# Mutating a nanobody against a TonB C-terminal domain-containing protein

The target is a TonB C-terminal domain-containing protein from Bacteriovoracales.

Target sequence: MKVLALLLLVSCSTFEKRDQARDLQSQMLRALNEKSPEFANCAKEHNLFKELGNDRVRVVLDLDINSKGQVEKFKIDNQQYPRKFVDCMFSVADLIIFPKLEKDQVVELTQPFIFSK

Starting nanobody, numbered sequentially along the chain: DVQLVESGGGLVQPGGSLRLSCAASGRTSSLFLYGWFRQAPGKEREFVVAISWRGTTNDAVSLEGRFTISRDNAKNTVYLQINSLRPEDTAVYYCASSLIYLRGSDSNEEDYLYWGQGTLVTVSS

The predicted pose of the binder on its target:
Amino acid sequence: MKVLALLLLVSCSTFEKRDQARDLQSQMLRALNEKSPEFANCAKEHNLFKELGNDRVRVVLDLDINSKGQVEKFKIDNQQYPRKFVDCMFSVADLIIFPKLEKDQVVELTQPFIFSK
Amino acid sequence: DVQLVESGGGLVQPGGSLRLSCAASGRTSSLFLYGWFRQAPGKEREFVVAISWRGTTNDAVSLEGRFTISRDNAKNTVYLQINSLRPEDTAVYYCASSLIYLRGSDSNEEDYLYWGQGTLVTVSS
């Protein structure tokens, strides 16, 4: 009976690791997406649509997040955007509190946003 | 929510080439890590190669130059080019994807949330 109990413990540990990874990924994306209204307000307040001449603009956010849940690196894609818009987007992203990690590792998080007038 | 469908498997001769495709559908705009895994008969599934949104690739097998991953974000498709095929490459090849990239964890299959059903590659002697 001891062998059967050992096999069950290994199986439970594997499911727990997969569930934890899924939960972490979901928490990271939820933390970012909860700021969607603030990101959209950056586009409205700093004339993104007028400056680019479009009613819909796709912007790709590219973040490095450290194990303390802090944004270490923020980049939007290489298209030219109004400087005040970029500064606004960074200020919003810098306020996000991401989940902390147990290990000293970095999360690369890339999220496209579509802004509409 | 997300579906991955592999294609391009088949019977090939040793020394031949094959290109596998992985078509993603559904909510694909947040899929930022794609990986290929394979499972040979009687063996555990193993990591082959991954590509991040940034285009960084990581190969887990010492088969550099034979396995090349690429992605076409406009088509939501990832490709695996396999050159100089050998009998030991015979396996079911699986495409997998994830919502984020944990740096240094692209070989851990537990971190991949979505999986295809696989495509069989057979290298006959």

All structures and effects on binding described here are computed, and none has been measured in an experiment.

## The CDR loops and the target's strands

The first mutation, R103F in CDR3, replaces an arginine that forms salt bridges with target D64 and E108 and pairs its backbone with target V106. It is predicted to diminish binding. The mutant cannot be placed reliably on the target, plausibly because phenylalanine offers the acidic patch no opposite charge. The starting design remains the parent, the best design so far.

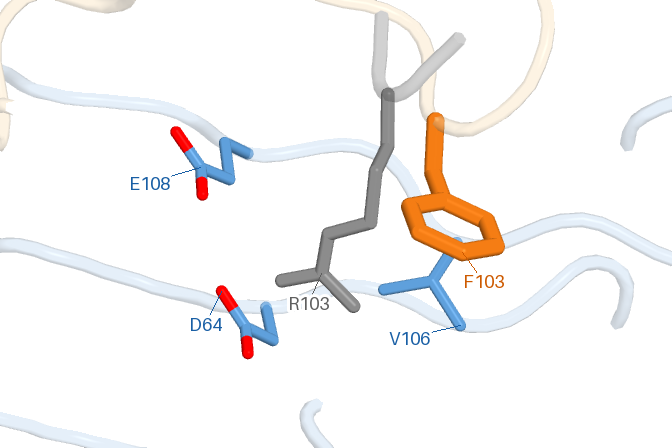
R103F beside target D64, V106 and E108, with the old side chain gray, the new one orange and target residues blue. These views use one predicted model apiece and draw its polar contacts as dashes; some don't hold up in repeat predictions, and the text doesn't count them.

N58K changes a CDR2 residue with no steady target contact. Computed binding is about the same, and N58 stays. The lysine also makes no lasting contact, so its charge probably finds no partner.

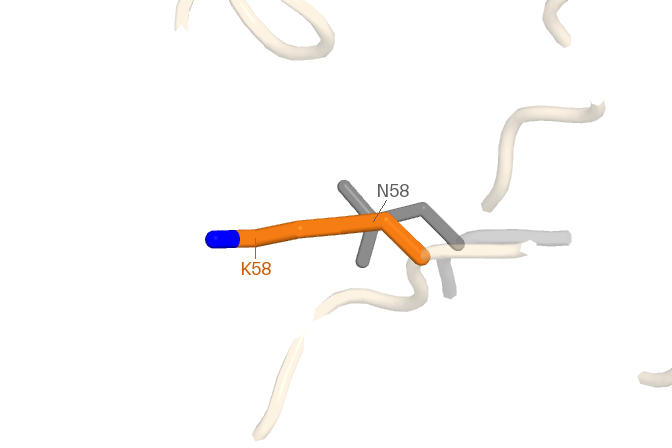
N58K, with no target residue close enough to draw.

In CDR1, S29Q lengthens a serine that only grazes target P112. The predicted effect is positive, and this mutant becomes the parent. The glutamine likewise just brushes P112, while binder I100 gains contact with target M28. The local contacts do not explain the gain.

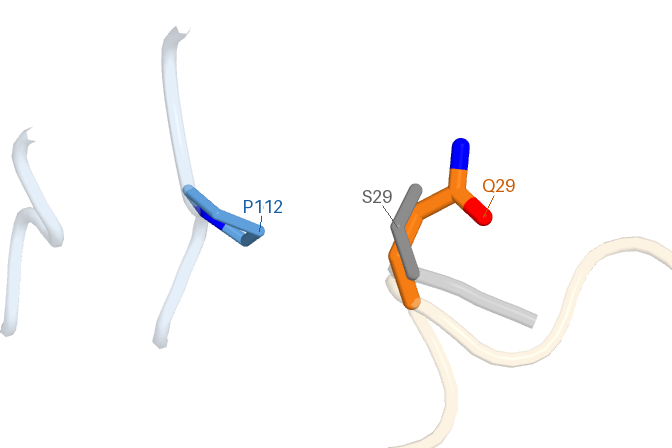
S29Q beside target P112.

Y101E replaces a CDR3 tyrosine that lies against target E108 and shares a backbone hydrogen bond with it. Computed binding goes down sharply, so the tyrosine is kept. No reliable complex emerges. Glutamate probably both loses the ring's packing and repels E108.

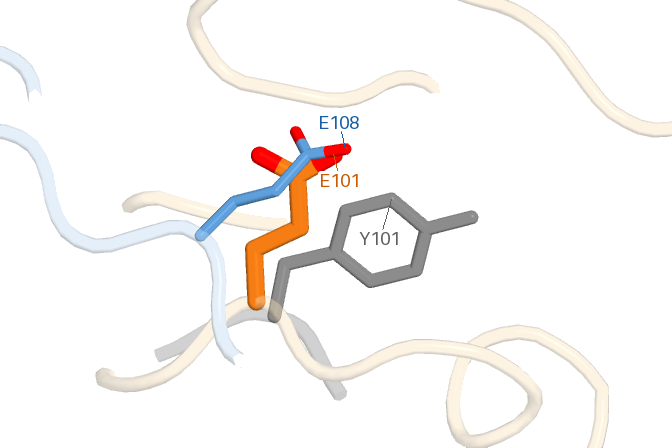
Y101E, overlaid on the parent's pose, beside target E108.

The next mutant combines S52G in CDR2 with L102Q in CDR3. The serine lightly touches target E108, and the leucine skims target L101, Q105, V106 and V107. Together the mutations are predicted to diminish binding, and neither is retained. The mutant's placement is uncertain. A looser CDR2 or the loss of a nonpolar side chain could be responsible.

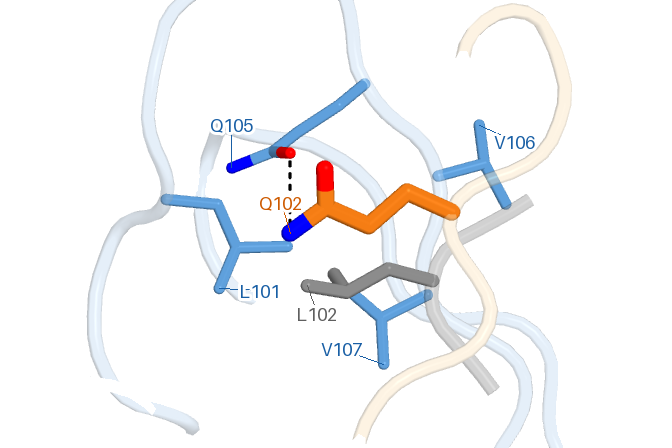
L102Q near target L101, Q105, V106 and V107.

## Around target T110 and the Q25 helix

F32N in CDR1 comes with I100L in CDR3. The phenylalanine rests on target L109, T110 and Q111, and the isoleucine on target Q25, M28 and V107. Computed binding goes up greatly, and both mutations enter the parent. L100 keeps the same partners, while N32 packs against L109 and T110 and hydrogen-bonds to the backbone and side chain of T110. Nearby, binder Q29 settles on target P112, and binder S30 meets target L29 and hydrogen-bonds to Q111. A small polar residue may let CDR1 fit the strand better, although this mutant does not separate the two mutations.

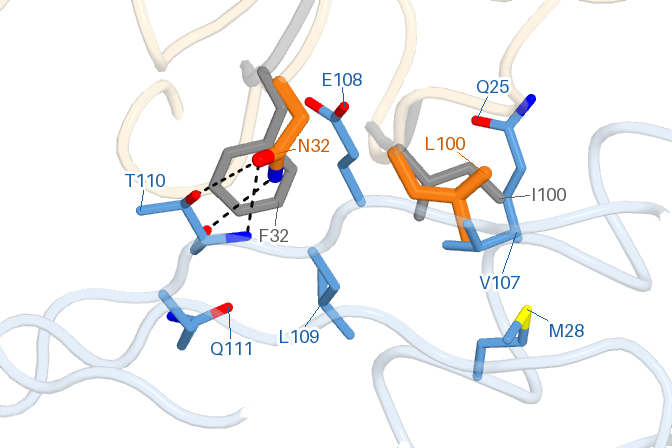
I100L and F32N with target Q25, M28 and V107 through Q111.

N32F restores the phenylalanine in place of the asparagine bonded to target T110, while E110L replaces a CDR3 glutamate that touches target K17. The predicted effect is strongly negative, and the parent stands. The complex is no longer modelled with confidence. Losing the hydrogen bonds of N32 is a plausible cause, but removing an acid beside K17 may also contribute.

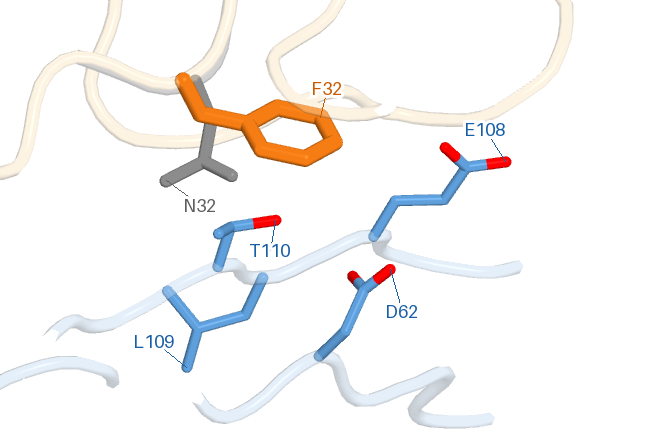
N32F near target D62, E108, L109 and T110.

D111W alters a CDR3 aspartate whose backbone hydrogen-bonds to target Q25. The mutation is predicted to boost binding and is carried forward. Tryptophan keeps that bond and lies across target A21, L24 and Q25, while binder L113 loses contact with A21. The large ring probably helps by covering nonpolar surface on the helix.

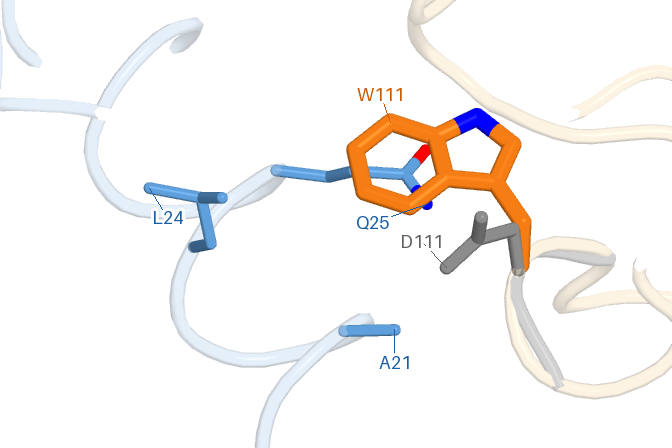
D111W beside target A21, L24 and Q25.

N32Q extends the CDR1 asparagine that contacts target L109 and T110 and bonds to the T110 backbone. Computed binding goes down, so N32 stays. Glutamine preserves these contacts and also bonds to the T110 side chain. Elsewhere, binder L100 gains target L29 and binder W53 loses target P112. The longer side chain may shift neighboring loops, suggesting that size matters here as well as hydrogen bonding.

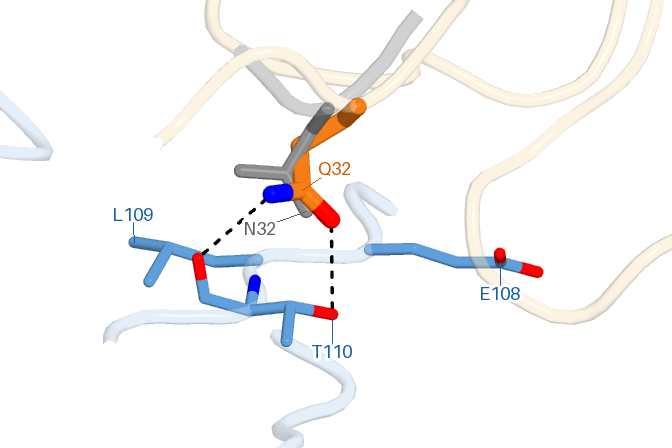
N32Q beside target E108, L109 and T110.

In CDR3, L99F enlarges a leucine that touches target Q25 and L29 and hydrogen-bonds to Q25 through its backbone. The predicted effect is neutral, and the parent is unchanged. Phenylalanine retains the bond and the L29 contact but no longer packs against Q25, while binder L100 also reaches L29. The ring appears to add little.

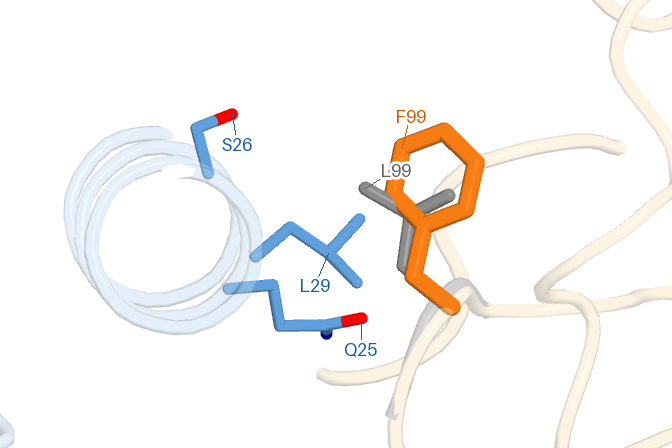
L99F near target Q25, S26 and L29.

L99K puts a charge in place of that same leucine, next to target Q25 and L29. Computed binding again holds level, and L99 remains. Lysine keeps the backbone bond and the L29 contact, with mixed gains and losses elsewhere. The position probably tolerates variety because its hydrogen bond needs no particular side chain, and lysine's hydrocarbon stem can pack much as leucine does.

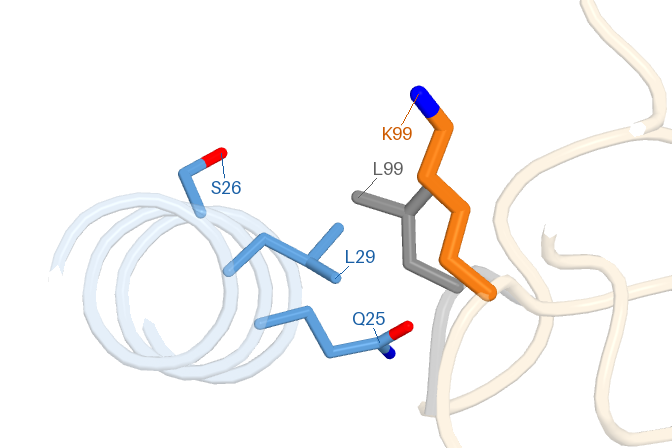
L99K near target Q25, S26 and L29.

## The acidic patch and the CDR3 contact surface

R54N is paired with L99F, at the leucine beside target Q25 and L29. R54, in CDR2, forms salt bridges with target D62, D64 and E108 and bonds to the backbone of target L63. The pair is predicted to diminish binding and is dropped. N54 scarcely reaches D62, while F99 behaves as before. Since L99F alone is neutral, the lost salt bridges are the likely cause.

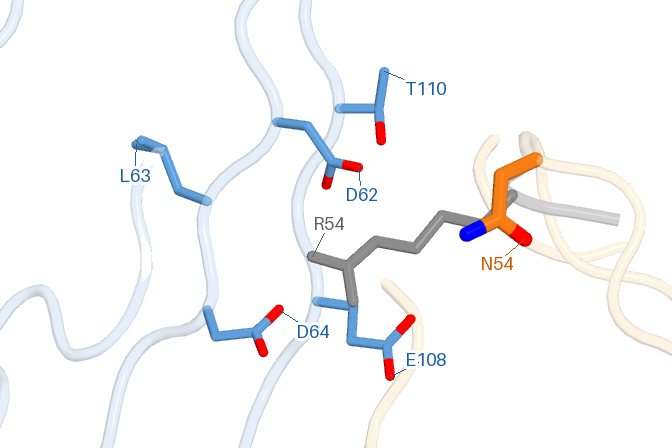
R54N near target D62, L63, D64, E108 and T110.

L102T changes the CDR3 leucine that now sits against target Q105 and V107. Computed binding goes down steeply, and the leucine is retained. Threonine keeps both contacts and adds a hydrogen bond to the backbone of target V106. Among other shifts, however, binder R103 loses its salt bridge to target D64, and binder N32 and W53 lose target L109 and P112, respectively. A short, polar residue branched near the backbone may seat the loop less well.

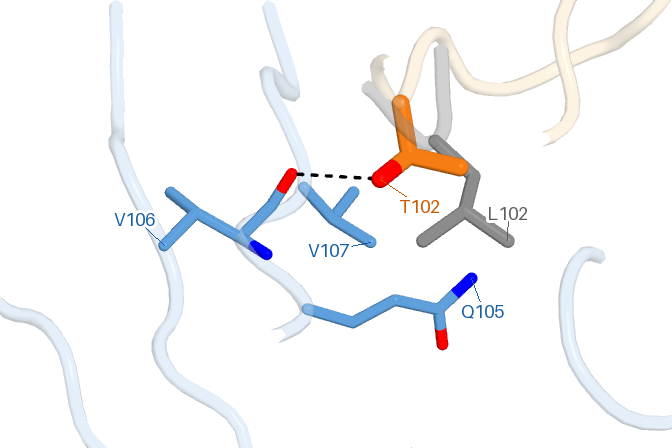
L102T beside target Q105, V106 and V107.

E110S shortens the CDR3 glutamate lying against target K17 and R18. Predicted binding is essentially unchanged, and the mutation is not adopted. Serine touches only K17, which suggests that neither the negative charge nor the R18 contact is essential.

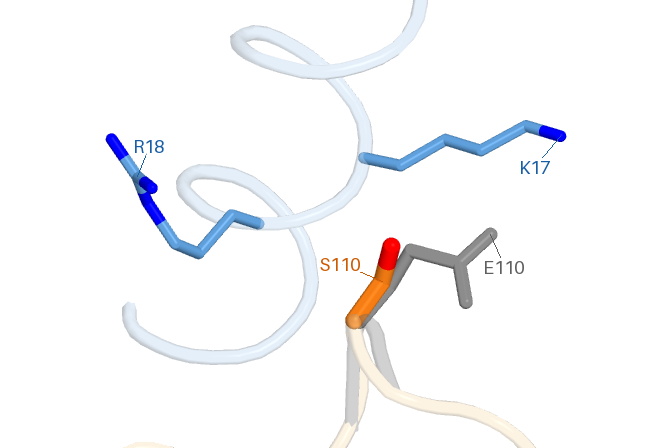
E110S beside target K17 and R18.

Two CDR3 mutations follow together: S98G, at a serine in slight contact with target Q25, and E110R, at the glutamate beside target K17 and R18. Their predicted effect is negative, so the parent is kept. The arginine contacts K17, R18 and A21 but brings its positive charge close to that of K17. New hydrogen bonds form elsewhere, while binder L99 and L100 lose target L29 and L109, respectively. Charge repulsion, added flexibility from glycine, or both could explain the decline.

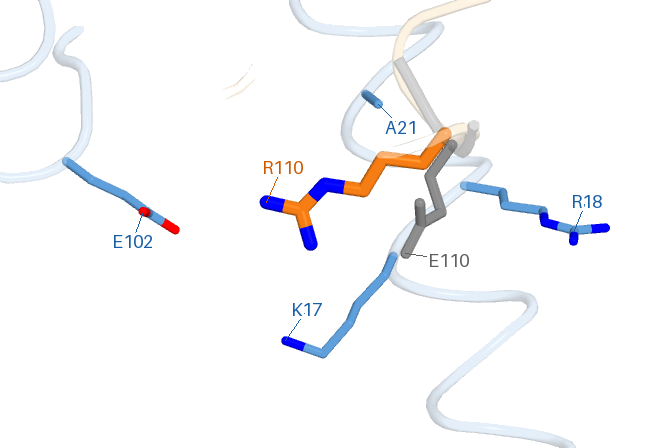
E110R near target K17, R18, A21 and E102.

L100M replaces the CDR3 leucine nestled among target Q25, M28, V107 and L109, with its backbone bonded to Q25. Computed binding shows no clear change, and L100 stays. Methionine loses the bond but contacts the same residues, so it apparently fills this largely nonpolar site about as well.

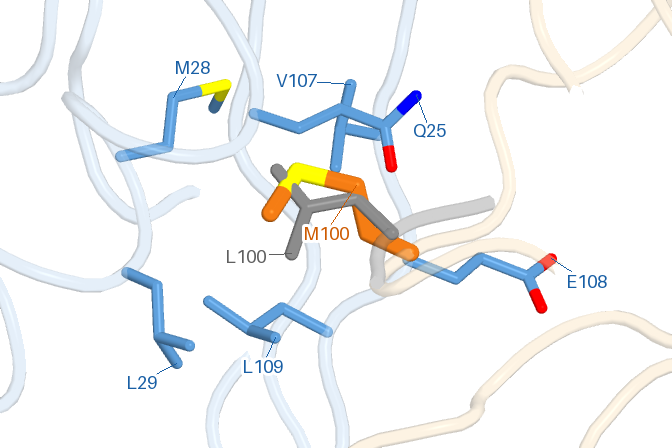
L100M among target Q25, M28, L29, V107, E108 and L109.

R54G removes the CDR2 arginine that bridges to target D62, D64 and E108, and L113P replaces a CDR3 leucine touching target R22 and Q25. This mutant is predicted to diminish binding and is set aside. Glycine makes no steady contact, and proline keeps only R22. Lost charge pairing would agree with the R54N result, though the proline may share the cost.

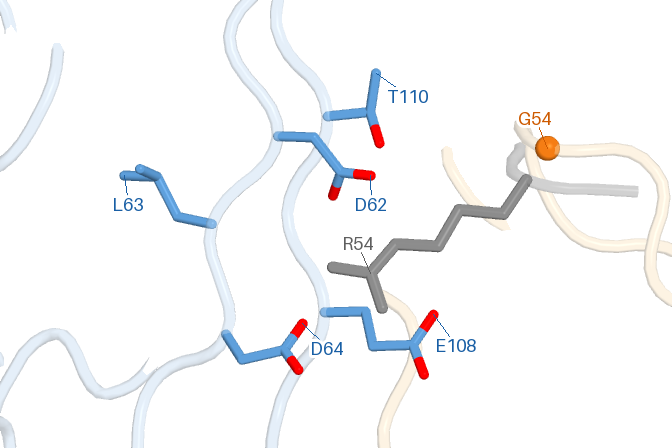
R54G near target D62, L63, D64, E108 and T110.

L102F places a ring where the CDR3 leucine meets target Q105 and V107. The predicted effect is neutral, leaving the parent in place. Phenylalanine keeps those contacts and reaches target L24, Q25 and M28, while binder W53 trades target P112 for V60. A bulky nonpolar residue seems acceptable here, but the wider contact brings no evident benefit.

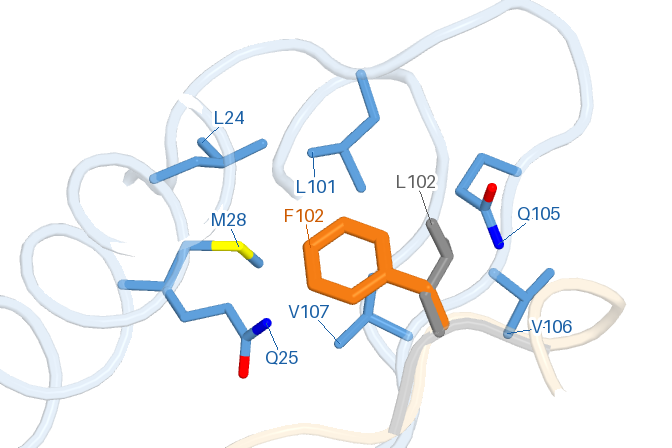
L102F among target L24, Q25, M28, L101, Q105, V106 and V107.

## The whole interface

The best design carries S29Q, F32N, I100L and D111W. Its computed binding is far better than that of the starting nanobody, and its interface is modelled with confidence.

Final sequence: DVQLVESGGGLVQPGGSLRLSCAASGRTQSLNLYGWFRQAPGKEREFVVAISWRGTTNDAVSLEGRFTISRDNAKNTVYLQINSLRPEDTAVYYCASSLLYLRGSDSNEEWYLYWGQGTLVTVSS

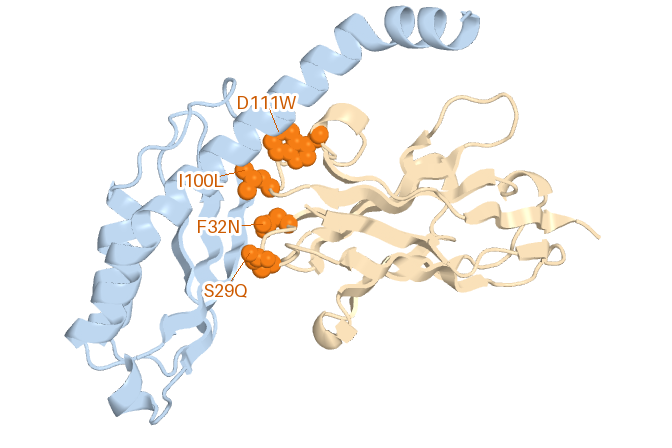
The final complex, with the target pale blue, the binder pale orange and side chains that differ from the start as orange spheres.

The predictions favor arginines at binder positions 54 and 103, facing the target's acidic patch of D62, D64 and E108, with binder Y101 and R103 pairing their backbones with target E108 and V106. They favor tryptophan at 111 against the target helix, leucine or methionine at 100 between helix and strand, and leucine or phenylalanine at 102. In CDR1, the preferred residues are a compact asparagine at 32, bonded to target T110, and glutamine at 29, whose role is unclear. Binder positions 58 and 99 tolerate the substitutions tried, and 110 accepts serine.

The predictions argue against removing either arginine, or placing glutamate at 101, threonine at 102 or a larger residue at 32. Less certainly, they also disfavor a positive charge at binder position 110, next to target K17.